Biochemist: The target is an ArsR/SmtB family transcription factor from Catenulispora, and the binder is a 64-residue minibinder.

Target sequence: MDTQAEQYELSHPGDEAVELTAVLSALAEPARLTIVHTVSDYGSEGGMACLDVWEKSGLTATKSTMSHHYKVLREAGLVVMWWVGAKKHVRLRRELMDVRWPGLLDAVLADSSVPRAQQKQ

Starting design: SKEEKEKERIEIAKILKKVLSRFLPFLKEKSKKGDEKYGETYEELKEILEKAEEQQAKLEKELN

Co-folded model of the target and the binder:
Amino acid sequence: MDTQAEQYELSHPGDEAVELTAVLSALAEPARLTIVHTVSDYGSEGGMACLDVWEKSGLTATKSTMSHHYKVLREAGLVVMWWVGAKKHVRLRRELMDVRWPGLLDAVLADSSVPRAQQKQ
Amino acid sequence: SKEEKEKERIEIAKILKKVLSRFLPFLKEKSKKGDEKYGETYEELKEILEKAEEQQAKLEKELN
Repeated sequence: MDTQAEQYELSHPGDEAVELTAVLSALAEPARLTIVHTVSDYGSEGGMACLDVWEKSGLTATKSTMSHHYKVLREAGLVVMWWVGAKKHVRLRRELMDVRWPGLLDAVLADSSVPRAQQKQ
Repeated sequence: SKEEKEKERIEIAKILKKVLSRFLPFLKEKSKKGDEKYGETYEELKEILEKAEEQQAKLEKELN
């Protein structure tokens, strides 16, 4: 419907304000780790809609619990989020992570402690 | 309170230890293969782990 929907970015820390311990703490929750894996596996370089993350991840958390997880990831500096009309989108701050802590995101994405949604087809 | 803050810091340290134990082996293995970028990140995470271990031990002794 809304082809002229404005895009509004939600607040997140500036590049220099991102702290490694906050990033690590945000990744301690398995659901948040699953979200990060899902965005990496299914998102384009421009990210994906949060509803698609919920669908692809297999997570059964409530809407409010998912919103909390996104807030934690955003405030830690791991993701950027924005509105497109009434829908939220999310992408990984991959360039920031790769510049600040080379290899950290690789280690996170190589972790096999949480299930990944696999190709059905 | 001071005691509540100390218990919270212990919990944070436990969380960091758990998370770091998950990621450090990958970084260590990559660093051993000569990829210097992984080595720097590995050392930074290892330092955080060591500090978390020290903080947890110190605070737990103070609570006893």

How does the design sit?

Structural biologist: Two binder helices lie across a largely hydrophobic surface. From the first, L16, V19, L20 and F23 gather around target L24, while R22, F23, F26 and L27 meet the target between G103 and D111. From the second, K37, Y38, T41 and E44 engage target W101 through D106, and L45 and I48 reach target L20. All structures and outcomes here come from computation, with nothing measured in an assay.

Biochemist: The first trial is F23Y. Binder F23 rests against target L24, A107, V108 and D111. Is the mutation predicted to enhance affinity, reduce it or leave it alone?

Structural biologist: To reduce it greatly, and no reliable pose emerges. Tyrosine adds only a hydroxyl, but a mostly nonpolar pocket probably offers it little room and no good partner.

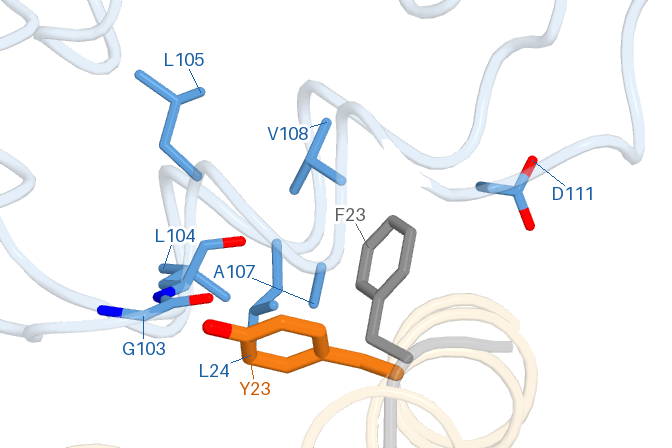
F23Y overlaid on the baseline pose near target L24, A107, V108 and D111, with the old side chain gray, the new one orange and target residues blue. The close-ups each come from a single predicted structure, whose polar contacts are dashed; some don't hold up in repeat predictions, and the text doesn't count them.

Biochemist: Binder V19 touches target L24 and A28. Does V19F improve predicted binding over the baseline?

Structural biologist: No, it declines. The ring keeps those contacts and adds target L27, but binder R22 loses touch with target D111. The extra bulk may disturb how the helix settles.

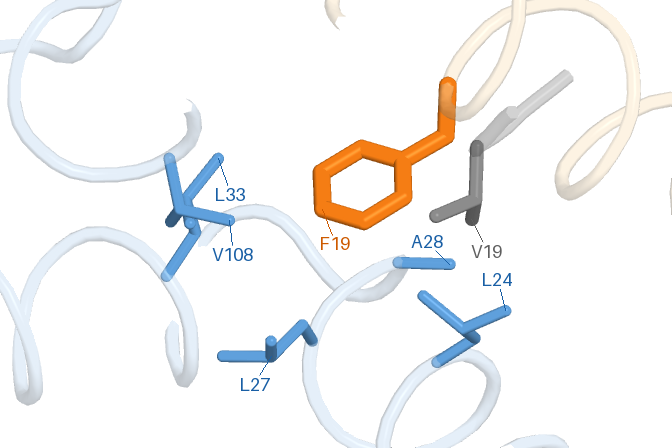
V19F beside target L24, L27 and A28.

Biochemist: Binder L20 leans on target L24. Does L20F compromise binding?

Structural biologist: Yes, severely, by the prediction, and the binder can't be placed with confidence. There may be too little space here for an aromatic ring.

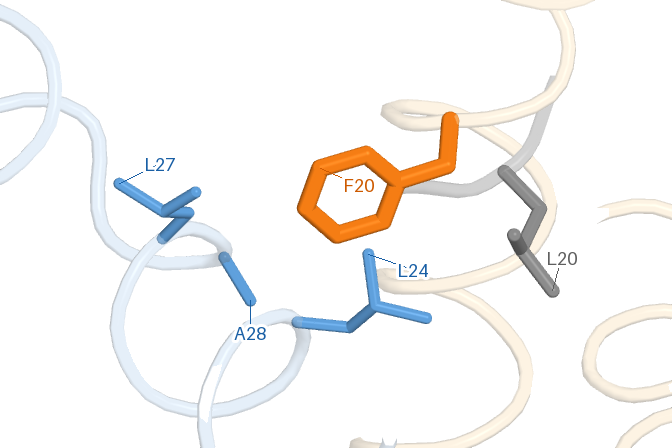
Binder mutation L20F with target L24, L27 and A28.

Biochemist: On the second helix, binder I48 contacts target L20 and T21. Is I48V expected to bind more tightly or more loosely?

Structural biologist: More tightly, so it becomes the baseline. Valine keeps target L20 and gives up T21. It is still branched and hydrophobic but one carbon smaller, which may let the helix sit more comfortably.

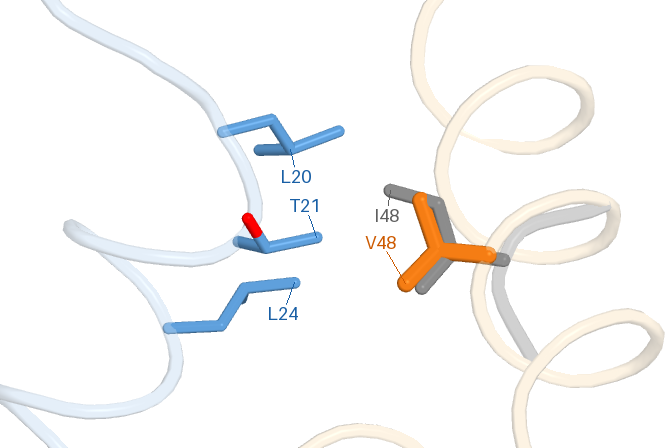
I48V near target L20, T21 and L24.

Biochemist: In that baseline, binder L45 lies against target L20. Is L45T a stronger binder?

Structural biologist: No, it's predicted to be weaker. Threonine only grazes target L20, L24 and L104, although binder V48 gains target L24. A polar hydroxyl on a branched side chain may be a poor match for these leucines.

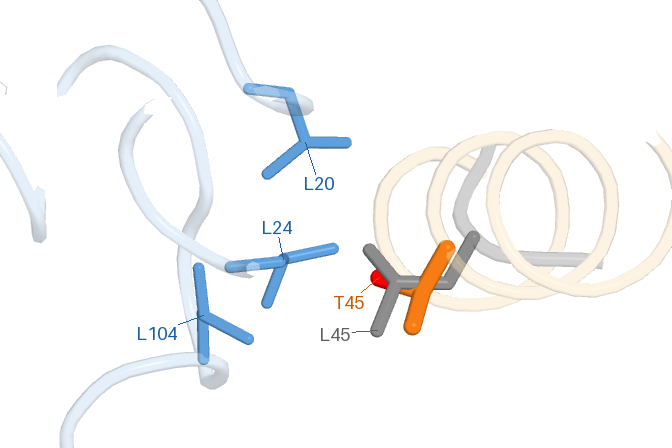
L45T among target L20, L24 and L104.

Biochemist: Next is I15A/E40P. Binder I15 just brushes target A28, and E40 has no lasting target contact. Would this variant be preferred over the baseline?

Structural biologist: Yes, it's predicted to bind better, and both mutations carry forward. A15 still only brushes target A28, and P40 makes no lasting contact. Elsewhere, binder L16 gains target S25 and binder V48 gains target L24. The effect may be indirect, through helix shape or placement, and neither mutation can be credited alone.

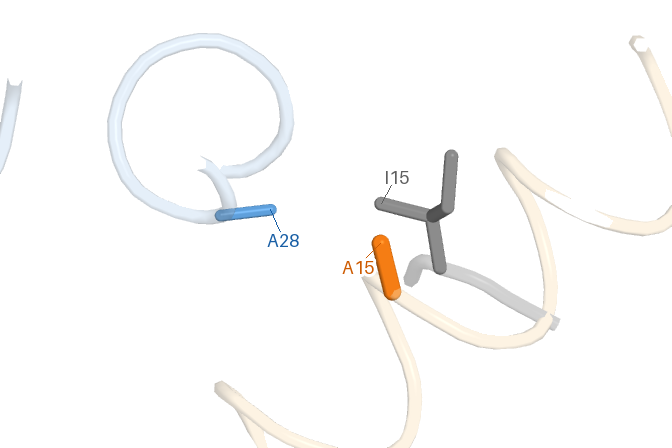
I15A beside target A28.

Biochemist: Now V19F/K30R. Binder V19 here touches target A28, while K30 has no consistent partner. How would you categorise the effect on affinity?

Structural biologist: As a large predicted reduction, with no dependable pose. V19F is suspect, given its showing alone, but K30R could contribute too.

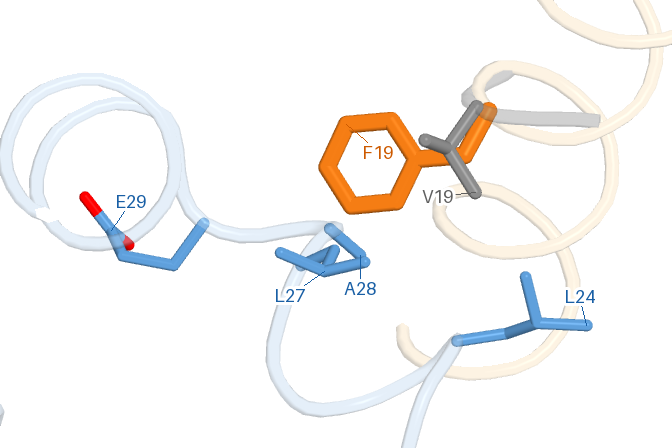
V19F overlaid on the baseline pose near target L24, L27, A28 and E29.

Biochemist: Binder Y38 sits against target P102 and G103 and hydrogen-bonds to D106. Does Y38D improve binding?

Structural biologist: No, predicted binding falls steeply and the placement becomes uncertain. Aspartate lacks the ring that covers the target loop, and it brings a negative charge toward target D106 in place of a hydrogen-bond donor. Either could matter.

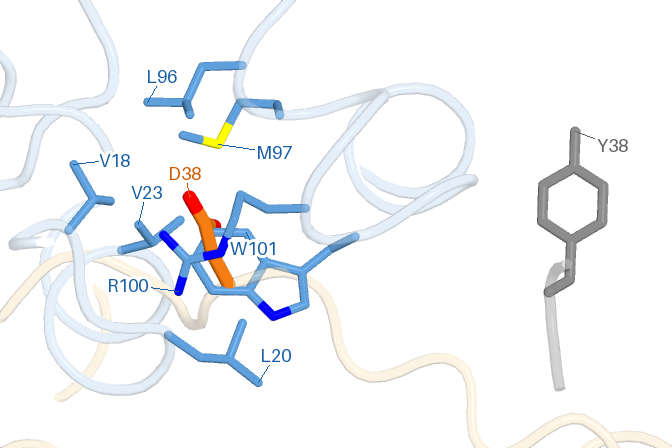
Y38D overlaid on the baseline pose, with target residues including L20, R100 and W101.

Biochemist: In L27I/E44Y, binder L27 starts out touching target G103 and A107, and binder E44 hydrogen-bonds to target W101. Does the pair compromise binding?

Structural biologist: Yes, heavily, in the prediction, leaving no trustworthy pose. Isoleucine moves the branching toward the backbone, and tyrosine adds considerable bulk. Either might spoil the fit, and this trial can't separate them.

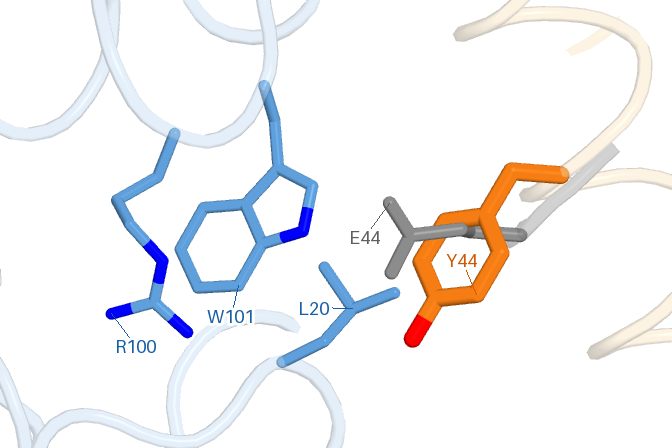
E44Y near target L20, R100 and W101.

Biochemist: Binder F26 covers target D106, A107 and A110. Is F26W tighter or looser than the baseline?

Structural biologist: Looser, as modelled. Tryptophan covers the same residues, while binder E44 gains target L20 and binder L16 loses target S25. The contacts give no clear explanation, though the larger ring may shift the binder without finding new partners.

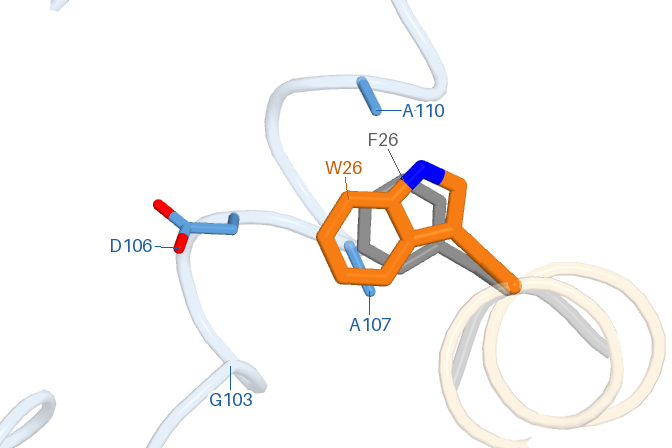
F26W against target G103, D106, A107 and A110.

Biochemist: Back to binder L20, which still rests on target L24. Is L20T a stronger binder?

Structural biologist: Yes, it's predicted to be stronger and becomes the baseline. Threonine retains target L24, though binder L16 loses target S25. Taken with L20F, this suggests a cramped position where a smaller side chain fits better, even a partly polar one.

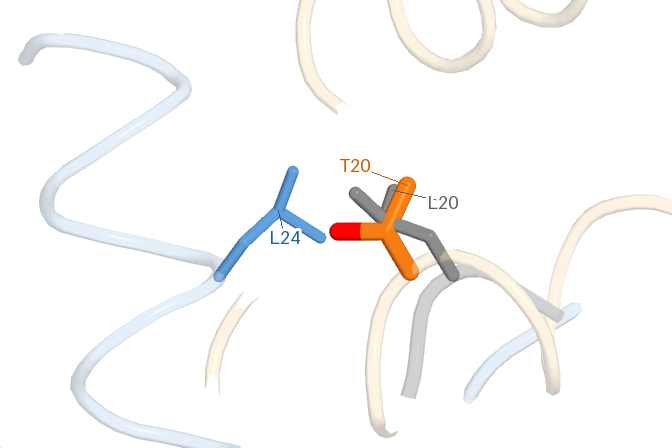
Binder mutation L20T beside target L24.

Biochemist: Next comes K37E/Y38D. Binder K37 contacts target P102, and Y38 touches target G103 and hydrogen-bonds to D106. Would the variant be preferred?

Structural biologist: No, the baseline is predicted to bind far better, and the variant has no convincing pose. Added negative charge near target D106 is a plausible cause. Y38D alone does similar damage on the previous baseline, so we learn little about K37E.

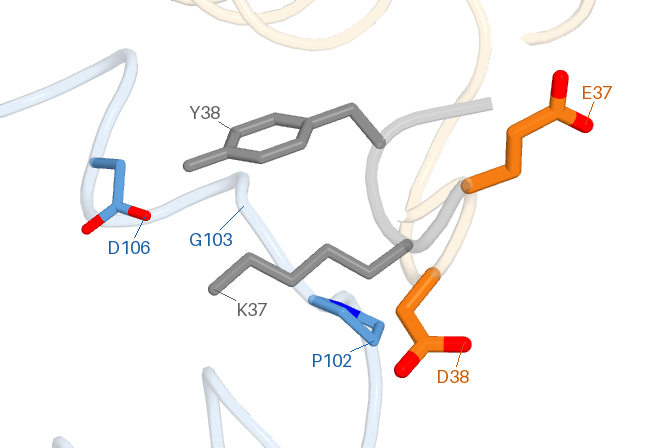
K37E/Y38D overlaid on the baseline pose near target P102, G103 and D106.

Biochemist: Binder E44 hydrogen-bonds to target W101, and binder L45 now contacts target L20, L24 and L104. Is E44A/L45A enhancing, reducing or neutral?

Structural biologist: Neutral for predicted affinity, so the baseline stays. Both alanines merely skim target L20. Binder V48 gains target T21, and binder V19 loses target L24. Apparently the hydrogen bond and the leucine's bulk can be given up together. L45T's cost may therefore reflect polarity or branching more than lost size, though the backgrounds differ.

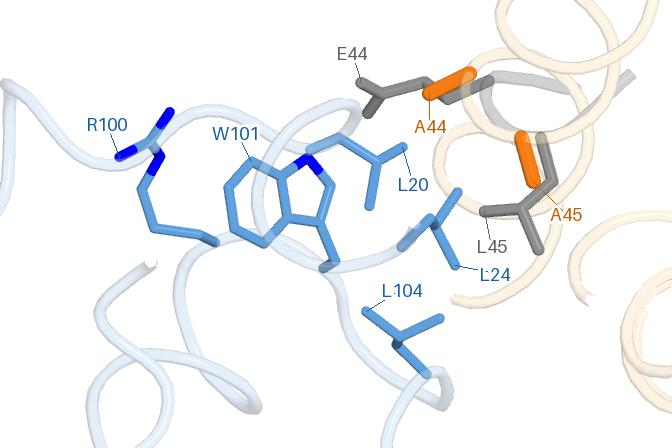
E44A/L45A near target L20, L24, W101 and L104.

Biochemist: Now E11R/F23V. Binder E11 has no regular target contact, while F23 nestles among target L24, L27, A107, V108 and D111. Does binding improve?

Structural biologist: No, the prediction drops sharply. R11 barely reaches target E29, and V23 keeps only target A107 and V108. Binder R22 stops packing against target S113, binder Y38 loses its hydrogen bond to target D106, and binder T41 loses target L104. An underfilled pocket seems likely, but this trial alone can't assign the blame.

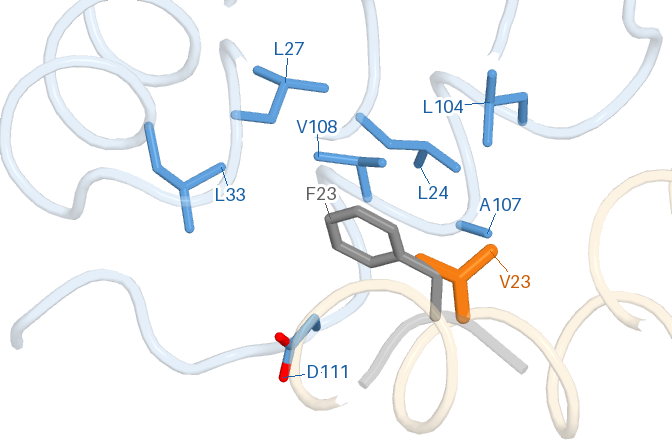
F23V with target L24, L27, A107, V108 and D111.

Biochemist: Then F23V by itself, replacing the same ring with the same contacts. Does it compromise binding?

Structural biologist: Yes, greatly, according to the prediction, so E11R isn't needed for the loss. Valine again holds only target A107 and V108, and the R22 packing and Y38 hydrogen bond again disappear. Phenylalanine seems to bridge separate target helices, a span too wide for valine.

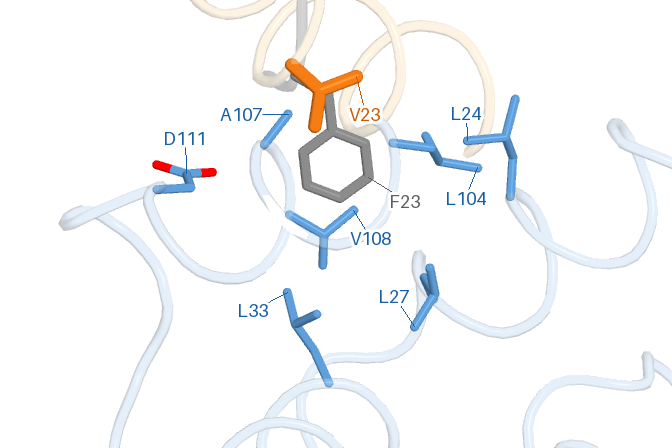
F23V as a single mutation near target L24, L27, A107, V108 and D111.

Biochemist: In the current baseline, binder V19 touches target L24, L27 and A28. Is V19F tighter or looser here?

Structural biologist: Much looser, as computed. The ring keeps those partners and adds target L33, but binder F23 loses target L24 and binder R22 no longer packs against target S113. It probably gains its contact by crowding its neighbours out of theirs.

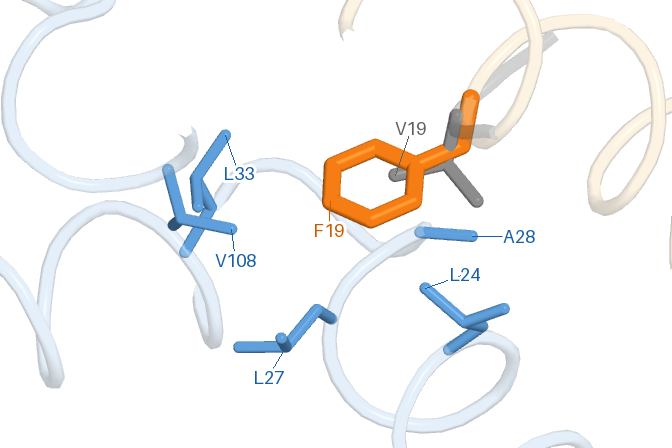
V19F among target L24, L27, A28 and L33.

Biochemist: Binder Y38 still touches target G103 and hydrogen-bonds to D106. Is Y38D alone a stronger binder on this baseline?

Structural biologist: No, it's predicted to be far weaker, again without a credible pose. The penalty appears with or without K37E, consistent with this site needing the tyrosine, rejecting an acid, or both.

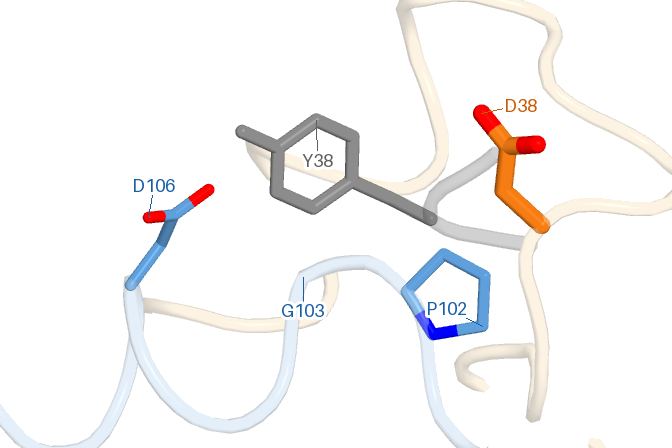
Y38D overlaid on the baseline pose beside target P102, G103 and D106.

Biochemist: In L16V/R22Q, binder L16 starts against target L24. Binder R22 forms a salt bridge with target D111, and both packs against and hydrogen-bonds to target S113. Would this variant be preferred?

Structural biologist: No, the baseline is expected to bind better. V16 touches target S25 instead of L24, and Q22 hydrogen-bonds to target D111 and S113 but has no charge to pair. Losing either the hydrophobic reach or the charge could explain it.

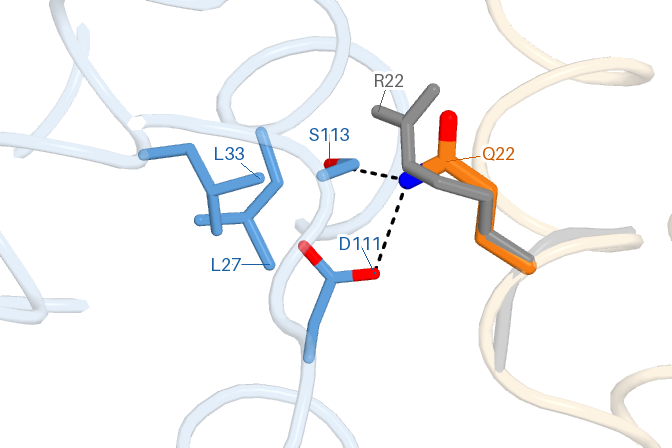
R22Q near target D111 and S113.

Biochemist: Binder L49 makes no sustained contact with the target. How would you categorise L49A?

Structural biologist: As neutral for predicted affinity, and it isn't kept. Alanine makes no sustained contact either. The salt bridge from binder R22 to target D111 drops out, for no evident reason, which cautions against treating it as essential.

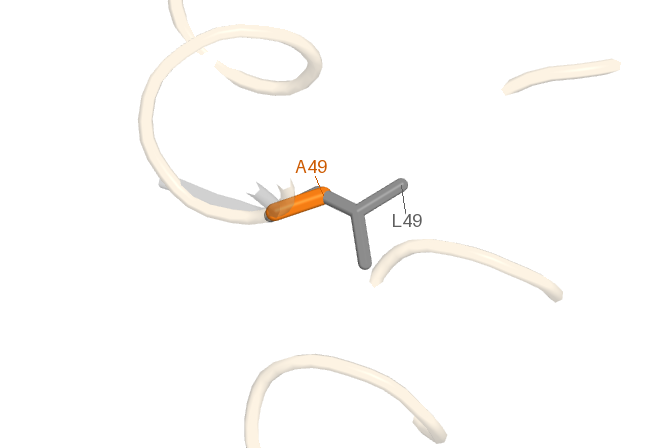
L49A, with no target residue close enough to be drawn.

Biochemist: Which design is best overall?

Structural biologist: The one carrying I15A/L20T/E40P/I48V. It is predicted to bind far better than the starting design, with a confidently modelled interface.

Final design: SKEEKEKERIEIAKALKKVTSRFLPFLKEKSKKGDEKYGPTYEELKEVLEKAEEQQAKLEKELN

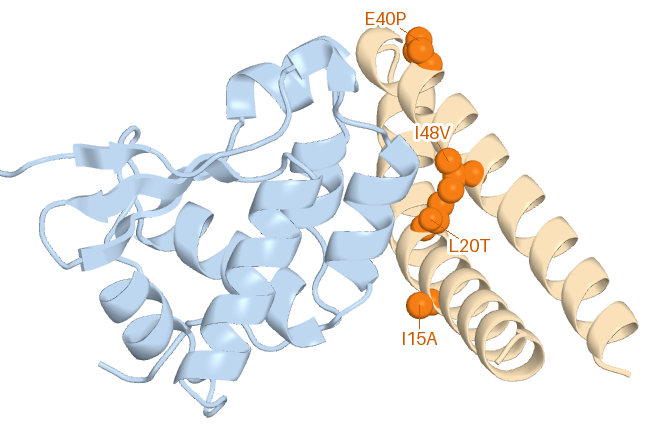
The whole final complex, with the target pale blue, the binder pale orange and side chains that differ from the start as orange spheres.

Biochemist: So what does this target want from a binder?

Structural biologist: The predictions favor a closely fitted hydrophobic centre with polar contacts around it. Binder F23 bridges target L24 and L27 to A107 and V108, and neither tyrosine nor valine substitutes for it. Binder Y38 supplies a ring over target G103 and a hydrogen bond to D106. At binder position 26, phenylalanine is preferred to tryptophan.

Around target L20, L24 and A28, they favor compact binder side chains: valine at 19, threonine at 20 and valine at 48. A15 and P40 help as a pair. Binder L16 and R22 are worth keeping, as is L27, though each is only changed alongside another residue. Binder E44 and L45 tolerate a joint change to alanine, and L49 appears dispensable.

They argue against phenylalanine at binder positions 19 and 20, threonine at 45 and aspartate at 38. Every enlargement tried at this interface comes with weaker predicted binding, even when it reaches more of the target.